Antibody Fv variants against Psb28

A phenylalanine in the C-terminal loop is a useful landmark on the Photosystem II reaction center Psb28 protein from Cyanidioschyzon merolae. It shares the site with a methionine-bearing helix and strands carrying several arginines.

Target sequence: MASIQFIQGVDEDIIPTVRLTRSRDGQTGTAVFRFVQPKLLQQQGEITGMYMIDEEGEIVTREVQAKFVNGQPQIIEALYVMKNAQAWERFMRFMNRYAEAKGLSFQRS

Starting Fv: VH: QVQLVQSGAEVKKPGSSVKVSCKASGGDFDDYVFSWVRQAPGQGLEYLGWILPYWDRAKYNEKFKGRVTITADKSTSTAYMELSSLRSEDTAVYYCARDDEIEFGFIDLAYWGQGTMVTVSS VL: DVVMTQSPLSLPVTLGQPASISCRSSQSLLFNNENNYLYWFQQRPGQSPRRLIYKASNRDSGVPDRFSGSGSGTDFTLKISRVEAEDVGVYYCMQSVQGPVTFGQGTKLEIK

Structure prediction before any mutation:
């Protein structure tokens, strides 16, 4: 079902915080994902991006950075820029499916 | 400016239902979470549930499961809360509130309506 | 459910003096070692609640700087450096780290 991967074929099970910003005209937006101590930091593999995968295919961002705390990589931050309304709508369909698939923080509030 | 304007006071009999409206202005209605919170006379605040109009998805406090329905009408920028099988202990002021940030999974209750008094008496 | 416990429940204060309200949670409100999802609200007599502080320590726009929030994990404090007559009301803490959202019992601030 809907999932997030940093390494091809490996689902990221850590639930990120996701903060959205949308322009007033609805034509642009950004999403900032933050994963604290994701399992990918314990795995062998090169981070090439963040893949948001659902039944419609995948959404990819290459703006992925590791953040260090006390010299150790503790956080993965990904930035996804949506340059038009269609990208925003596609992303929101993914997020809805992801929230359902995880049954987690989005539904516990 | 964000404004939430609620429907007027209601007097209801036990066993009936009430539906309170919350008309929003000053932002993109669909993109923000709307919550419902109640306050019995002289008592504290009690959370009922929320809706995100963009997904038409609502979630409820288990305490009210089966009695609360939260909906939204995107065309009128109005959120609704309906409480069924009313009891005298449901007498309270009912508030709608809107979040300030789109941060999935976390409610922040930044903006509040004026409240709607619902009195349940025989 | 996360239990939110406020103290004191009644707080008489002399005008111009500081006030301090404590809020304790039954579990940590710190998510991902980043933010504490703890909020402070003021309810003046006859009015709707108004958010003062979001994410433990951030003052909302238009909230006087005499209000400050602090704390992390399970212990949080709202301070008013110099109480004014308009500060009369009930103050609530709230958590949103774990559903359902829960509030403290309220602290009634009065001028003595």
């Amino acid at each position: 079902m809907a999932s997030i991967q940093f390494i091809q074929g490996v689902d990221e099970d850590i639930i990120p915080t996701v903060r959205l910003t949308r322009s007033r005209d609805g034509q642009t937006g950004t999403a900032v994902f933050r994963f604290v101590q994701p399992k990918l930091l314990q795995q062998q593999g090169e981070i090439t991006g963040m893949y948001m995968i659902d039944e419609e295919g995948e959404i990819v961002t290459r703006e992925v950075q590791a953040k260090f705390v006390n010299g150790q990589p503790q956080i993965i931050e990904a930035l996804y820029v949506m340059k038009n309304a269609q990208a925003w709508e596609r992303f929101m369909r993914f997020m809805n499916r992801y929230a359902e698939a995880k049954g987690l923080s989005f539904q516990r509030s | 400016q964000v404004q939430l304007v609620q429907s007027g006071a209601e007097v209801k009999k036990p066993g009936s239902s009430v539906k309170v409206s919350c008309k929003a202005s000053g932002g993109d209605f669909d993109d923000y979470v709307f919550s419902w919170v109640r306050q019995a006379p002289g008592q504290g605040l009690e959370y009922l549930g929320w809706i995100l109009p963009y997904w038409d998805r609502a979630k409820y406090n288990e305490k009210f499961k089966g009695r609360v329905t939260i909906t939204a009408d995107k065309s009128t920028s109005t959120a609704y809360m309906e409480l069924s099988s009313l009891r005298s202990e449901d007498t309270a002021v009912y508030y709608c509130a809107r979040d300030d940030e789109i941060e999935f999974g976390f409610i922040d209750l930044a903006y509040w309506g004026q409240g709607t008094m619902v009195t349940v008496s025989s | 459910d996360v239990v939110m416990t406020q103290s004191p429940l009644s707080l008489p204060v002399t005008l111009g003096q500081p006030a301090s309200i404590s809020c304790r949670s039954s579990q940590s409100l710190l998510f991902n070692n980043e933010n504490n999802y703890l909020y402070w609200f003021q309810q003046r007599p006859g009015q709707s609640p108004r958010r003062l502080i979001y994410k433990a320590s951030n003052r909302d726009s238009g909230v006087p700087d005499r209000f400050s929030g602090s704390g992390s994990g399970t212990d949080f404090t709202l301070k008013i450096s110099r109480v004014e007559a308009e500060d009369v009301g009930v103050y609530y803490c709230m958590q949103s780290v774990q559903g359902p959202v829960t509030f403290g019992q309220g602290t009634k601030l009065e001028i003595k």

Numbering runs sequentially along each chain rather than following an antibody scheme. All structures and binding changes were computed, and none was confirmed by experiment. Each swap was made on the working design, meaning the best so far.

Heavy Phe104 to Val left the predicted hold far looser than that of the starting design. This CDR-H3 ring had nestled among target Val18, Leu20, Met92, Met95 and Phe106, while its backbone hydrogen-bonded to that of Val18. With valine, no reliable pose emerged. Valine is hydrophobic too, but was probably too short to span strand, helix and loop.

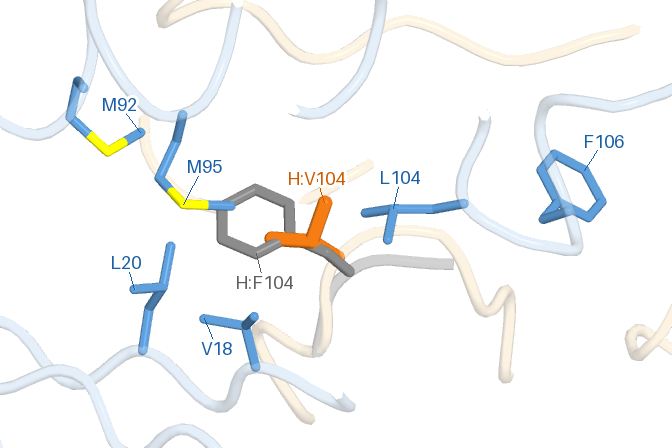
Heavy Phe104 to Val, with the old side chain gray, the new one orange, and target Val18, Leu20, Met92, Met95 and Phe106 among the residues in blue. In every panel, a dashed line is a polar contact in that particular model; the description keeps to bonds found in a majority of the models.

The heavy Trp55 to Ser variant, in CDR-H2, was predicted to bind far more weakly than the working design. The tryptophan had lain along target Met92, Met95 and Asn96 and hydrogen-bonded to the Met92 backbone. The variant could not be placed with confidence, presumably because a small polar group cannot replace an indole's broad cover of the helix.

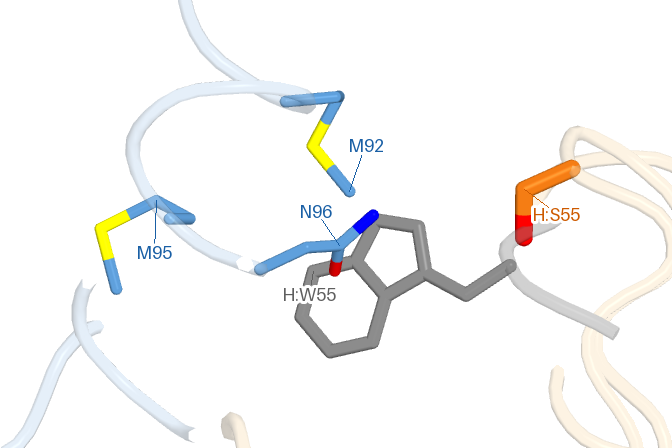
Heavy Trp55 to Ser, beside target Met92, Met95 and Asn96.

For light Ser96 to His, in CDR-L3, the computed outlook was probably negative. Serine had only grazed target Ser109, whereas histidine leaned on target Arg108 and hydrogen-bonded to its backbone. Other contacts appeared too, but heavy Trp55 lost its hydrogen bond, and heavy Phe104 lost its packing against target Val18. Those losses may have outweighed the gains.

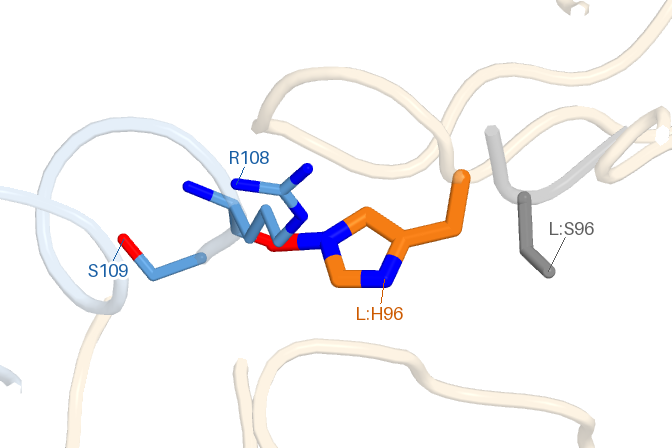
Light Ser96 to His, with target Arg108 and Ser109.

Relative to the working design, heavy Arg57 to Phe was expected to bind worse. The CDR-H2 arginine had hydrogen-bonded to target Asn96, and the variant had no dependable pose. A rigid, nonpolar ring may have been a poor match for this polar stretch of helix.

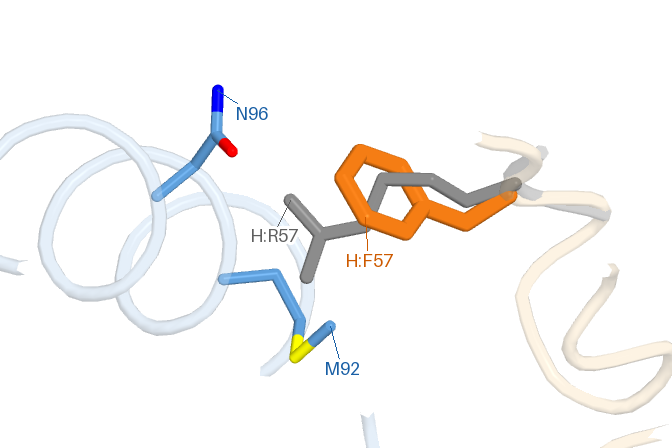
Heavy Arg57 to Phe, with the old binder laid onto the new pose, near target Met92 and Asn96.

Heavy Phe104 to Asn greatly loosened the modelled hold. It put a small amide where the ring had met a hydrophobic patch, and no trustworthy pose remained. Together with the valine variant, this suggested that the position needed a large nonpolar side chain.

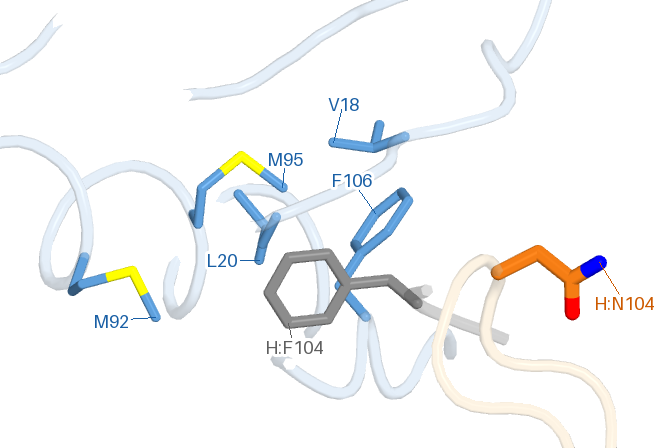
Heavy Phe104 to Asn, with target Val18, Leu20, Met92, Met95 and Phe106.

The heavy Arg57 to Thr variant was predicted to bind about as well as the working design and was not kept. Threonine gave up the bond to target Asn96 and made no lasting contact. Elsewhere, hydrogen bonds to target Leu20 and Met92 disappeared as others formed to Ser109. Arginine thus seemed dispensable here, so the phenylalanine result more likely reflected the added ring.

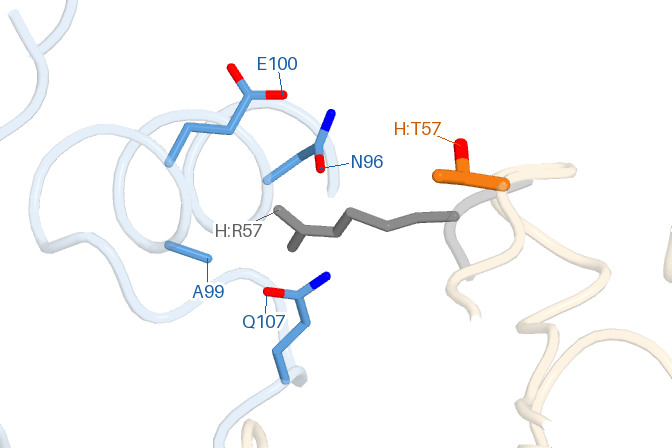
Heavy Arg57 to Thr, with target Asn96, Ala99, Glu100 and Gln107.

For heavy Glu101 to Trp, in CDR-H3, the predicted outlook was negative. The glutamate had only brushed target Arg19, yet the variant found no convincing pose. Lost charge attraction or excess bulk could have been responsible, but the contacts did not settle it.

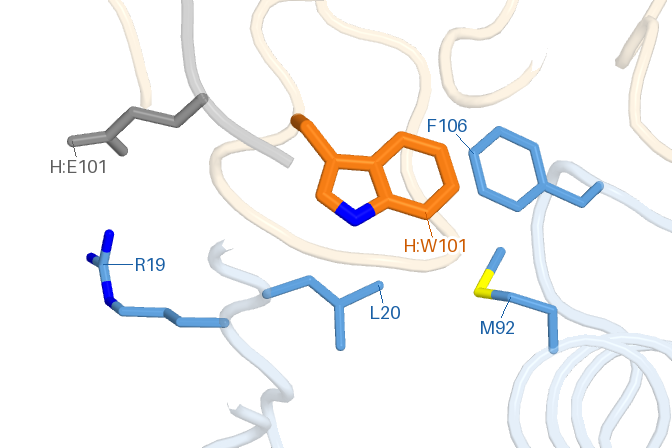
Heavy Glu101 to Trp, with target Arg19, Leu20, Met92 and Phe106.

Relative to the working design, heavy Leu52 to Phe was predicted to bind far better, and it was carried forward. Leucine at this CDR-H2 position had made no consistent contact, while the ring reached both target Met92 and Phe106. Heavy Val33 and Trp50 also settled against target Phe106, and Trp50 traded its packing on target Ser109 for a hydrogen bond to Gln107. The larger, flat side chain apparently filled a gap between helix and loop and helped its neighbours engage.

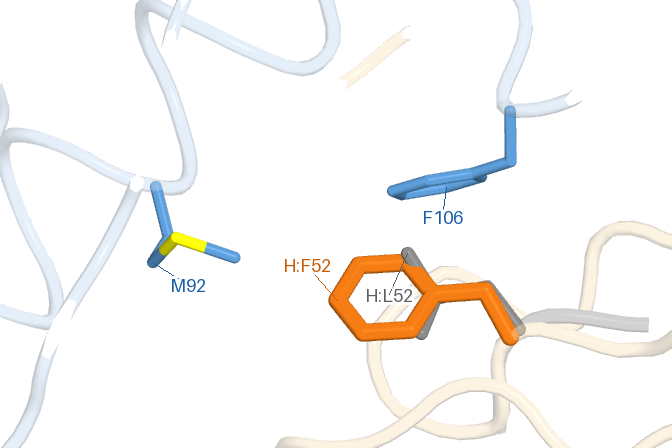
Heavy Leu52 to Phe, with target Met92 and Phe106.

Heavy Gly105 to Val left the computed hold about level with the new working design, so glycine stayed. Its CDR-H3 backbone had hydrogen-bonded to those of target Ser105 and Arg108. Valine kept the first bond and replaced the second with packing against Arg108, plausibly an even trade.

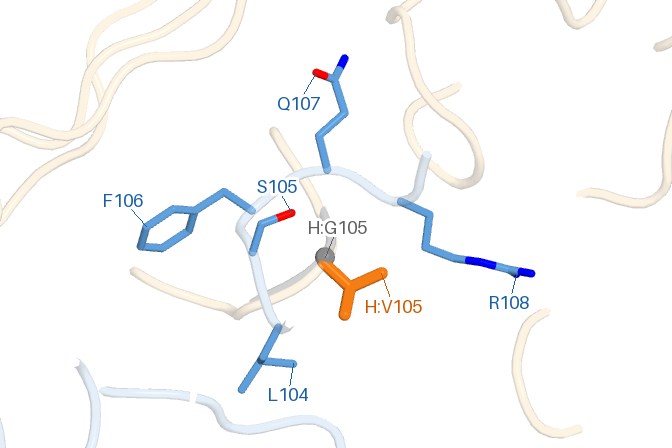
Heavy Gly105 to Val, alongside target Leu104 through Arg108.

The light Glu34 to Gly variant was expected to bind far more weakly than the working design. The CDR-L1 glutamate had formed a salt bridge with target Arg34, and without it the pose became uncertain. Losing the charge pair was the simplest explanation, although glycine may also have made the loop floppier.

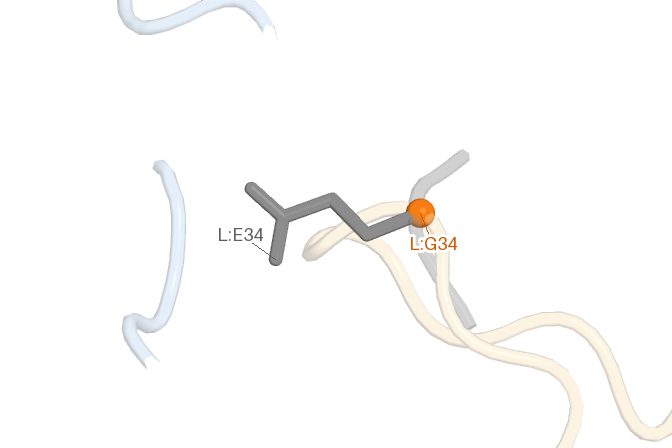
Light Glu34 to Gly, with the old binder laid onto the new pose and no target residue near enough to draw.

For heavy Tyr54 to Trp, in CDR-H2, the modelled outlook was neutral, and tyrosine was retained. Tyrosine had rested on target Trp88 and Met92, and tryptophan extended that footprint to Arg22 and Glu89. Meanwhile, heavy Gly105 lost its backbone bond to target Arg108. Perhaps the smaller ring already covered the useful nonpolar surface.

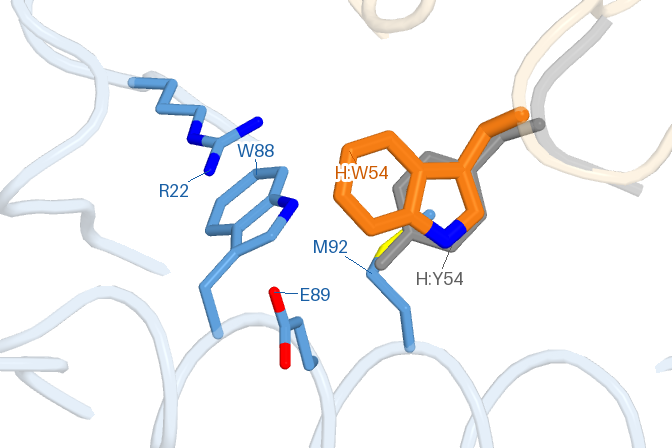
Heavy Tyr54 to Trp, with target Arg22, Trp88, Glu89 and Met92.

Against the working design, light Val97 to Trp was predicted to bind about the same and was set aside. Valine in CDR-L3 had scarcely reached target Arg108, whereas tryptophan lay against it and added a hydrogen bond through its own backbone. However, heavy-chain contacts with target Arg19, Arg22 and Arg108 fell away, possibly cancelling the benefit.

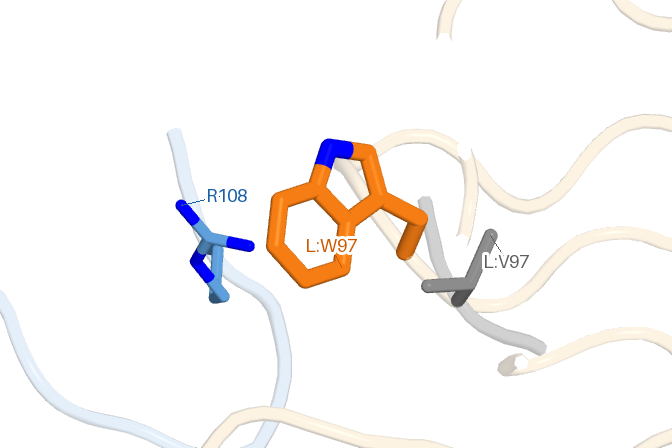
Light Val97 to Trp, next to target Arg108.

Heavy Ile107 to Leu slightly tightened the predicted hold and joined the working design. Both isomers pressed against target Phe106 from CDR-H3, and some packing on target Gln107 and Arg19 was lost elsewhere. Leucine's shape may have fitted the ring better, but the contacts did not explain the gain.

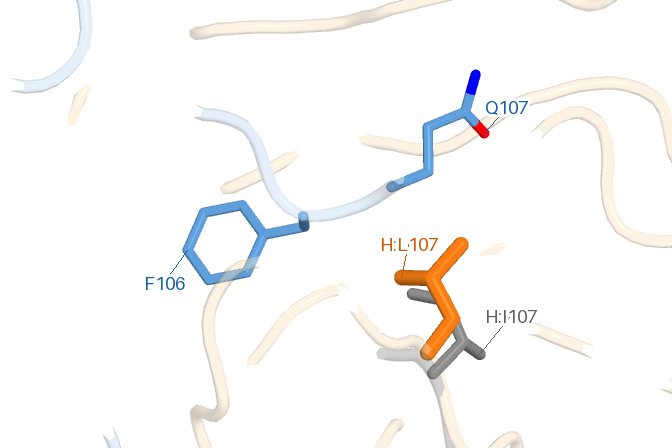
Heavy Ile107 to Leu, with target Phe106 and Gln107.

The light Phe31 to Tyr variant was computed to bind slightly more tightly than that working design and replaced it. Either CDR-L1 ring sat against target Thr17 and Arg108. A hydroxyl may have suited these polar neighbours, though no new hydrogen bond appeared.

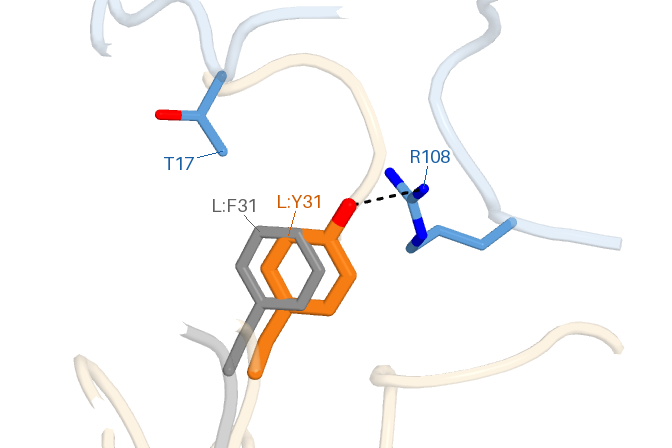
Light Phe31 to Tyr, with target Thr17 and Arg108.

The best design overall combined heavy Leu52 to Phe, heavy Ile107 to Leu and light Phe31 to Tyr. It had a confidently modelled interface and was predicted to bind far better than the start.

Final Fv: VH: QVQLVQSGAEVKKPGSSVKVSCKASGGDFDDYVFSWVRQAPGQGLEYLGWIFPYWDRAKYNEKFKGRVTITADKSTSTAYMELSSLRSEDTAVYYCARDDEIEFGFLDLAYWGQGTMVTVSS VL: DVVMTQSPLSLPVTLGQPASISCRSSQSLLYNNENNYLYWFQQRPGQSPRRLIYKASNRDSGVPDRFSGSGSGTDFTLKISRVEAEDVGVYYCMQSVQGPVTFGQGTKLEIK

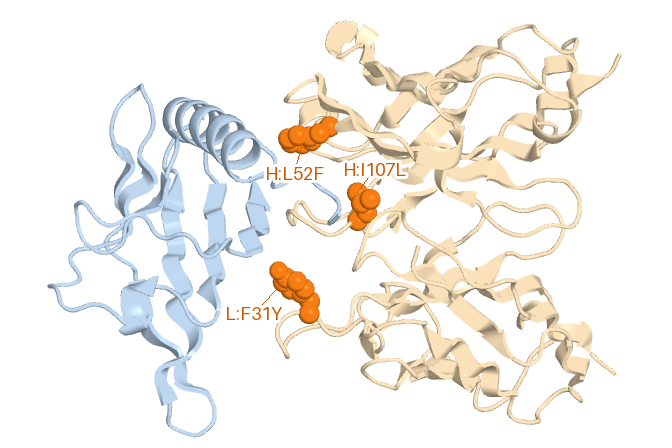
The whole final complex, with the target pale blue, the binder pale orange and the side chains that differ from the start as orange spheres.

Above all, the predictions favored large aromatics at heavy 52, 55 and 104 (Phe, Trp and Phe), covering the hydrophobic patch around target Met92, Met95 and Phe106. They also favored an acid at light 34 opposite target Arg34, with milder preferences for leucine at heavy 107 and tyrosine at light 31. Either tyrosine or tryptophan served at heavy 54. In the final model, CDR-H3 backbone bonds to the target's strand and loop supported this core, along with salt bridges from heavy Asp28 and Asp31 to target Arg22.

The predictions argued against shrinking heavy 55 or 104, removing the light 34 acid, placing bulky rings at heavy 57 or 101 and, less certainly, using histidine at light 96. Extra bulk helped where it reached the hydrophobic patch, while larger side chains at heavy 105 and light 97, facing target Arg108, brought no expected gain.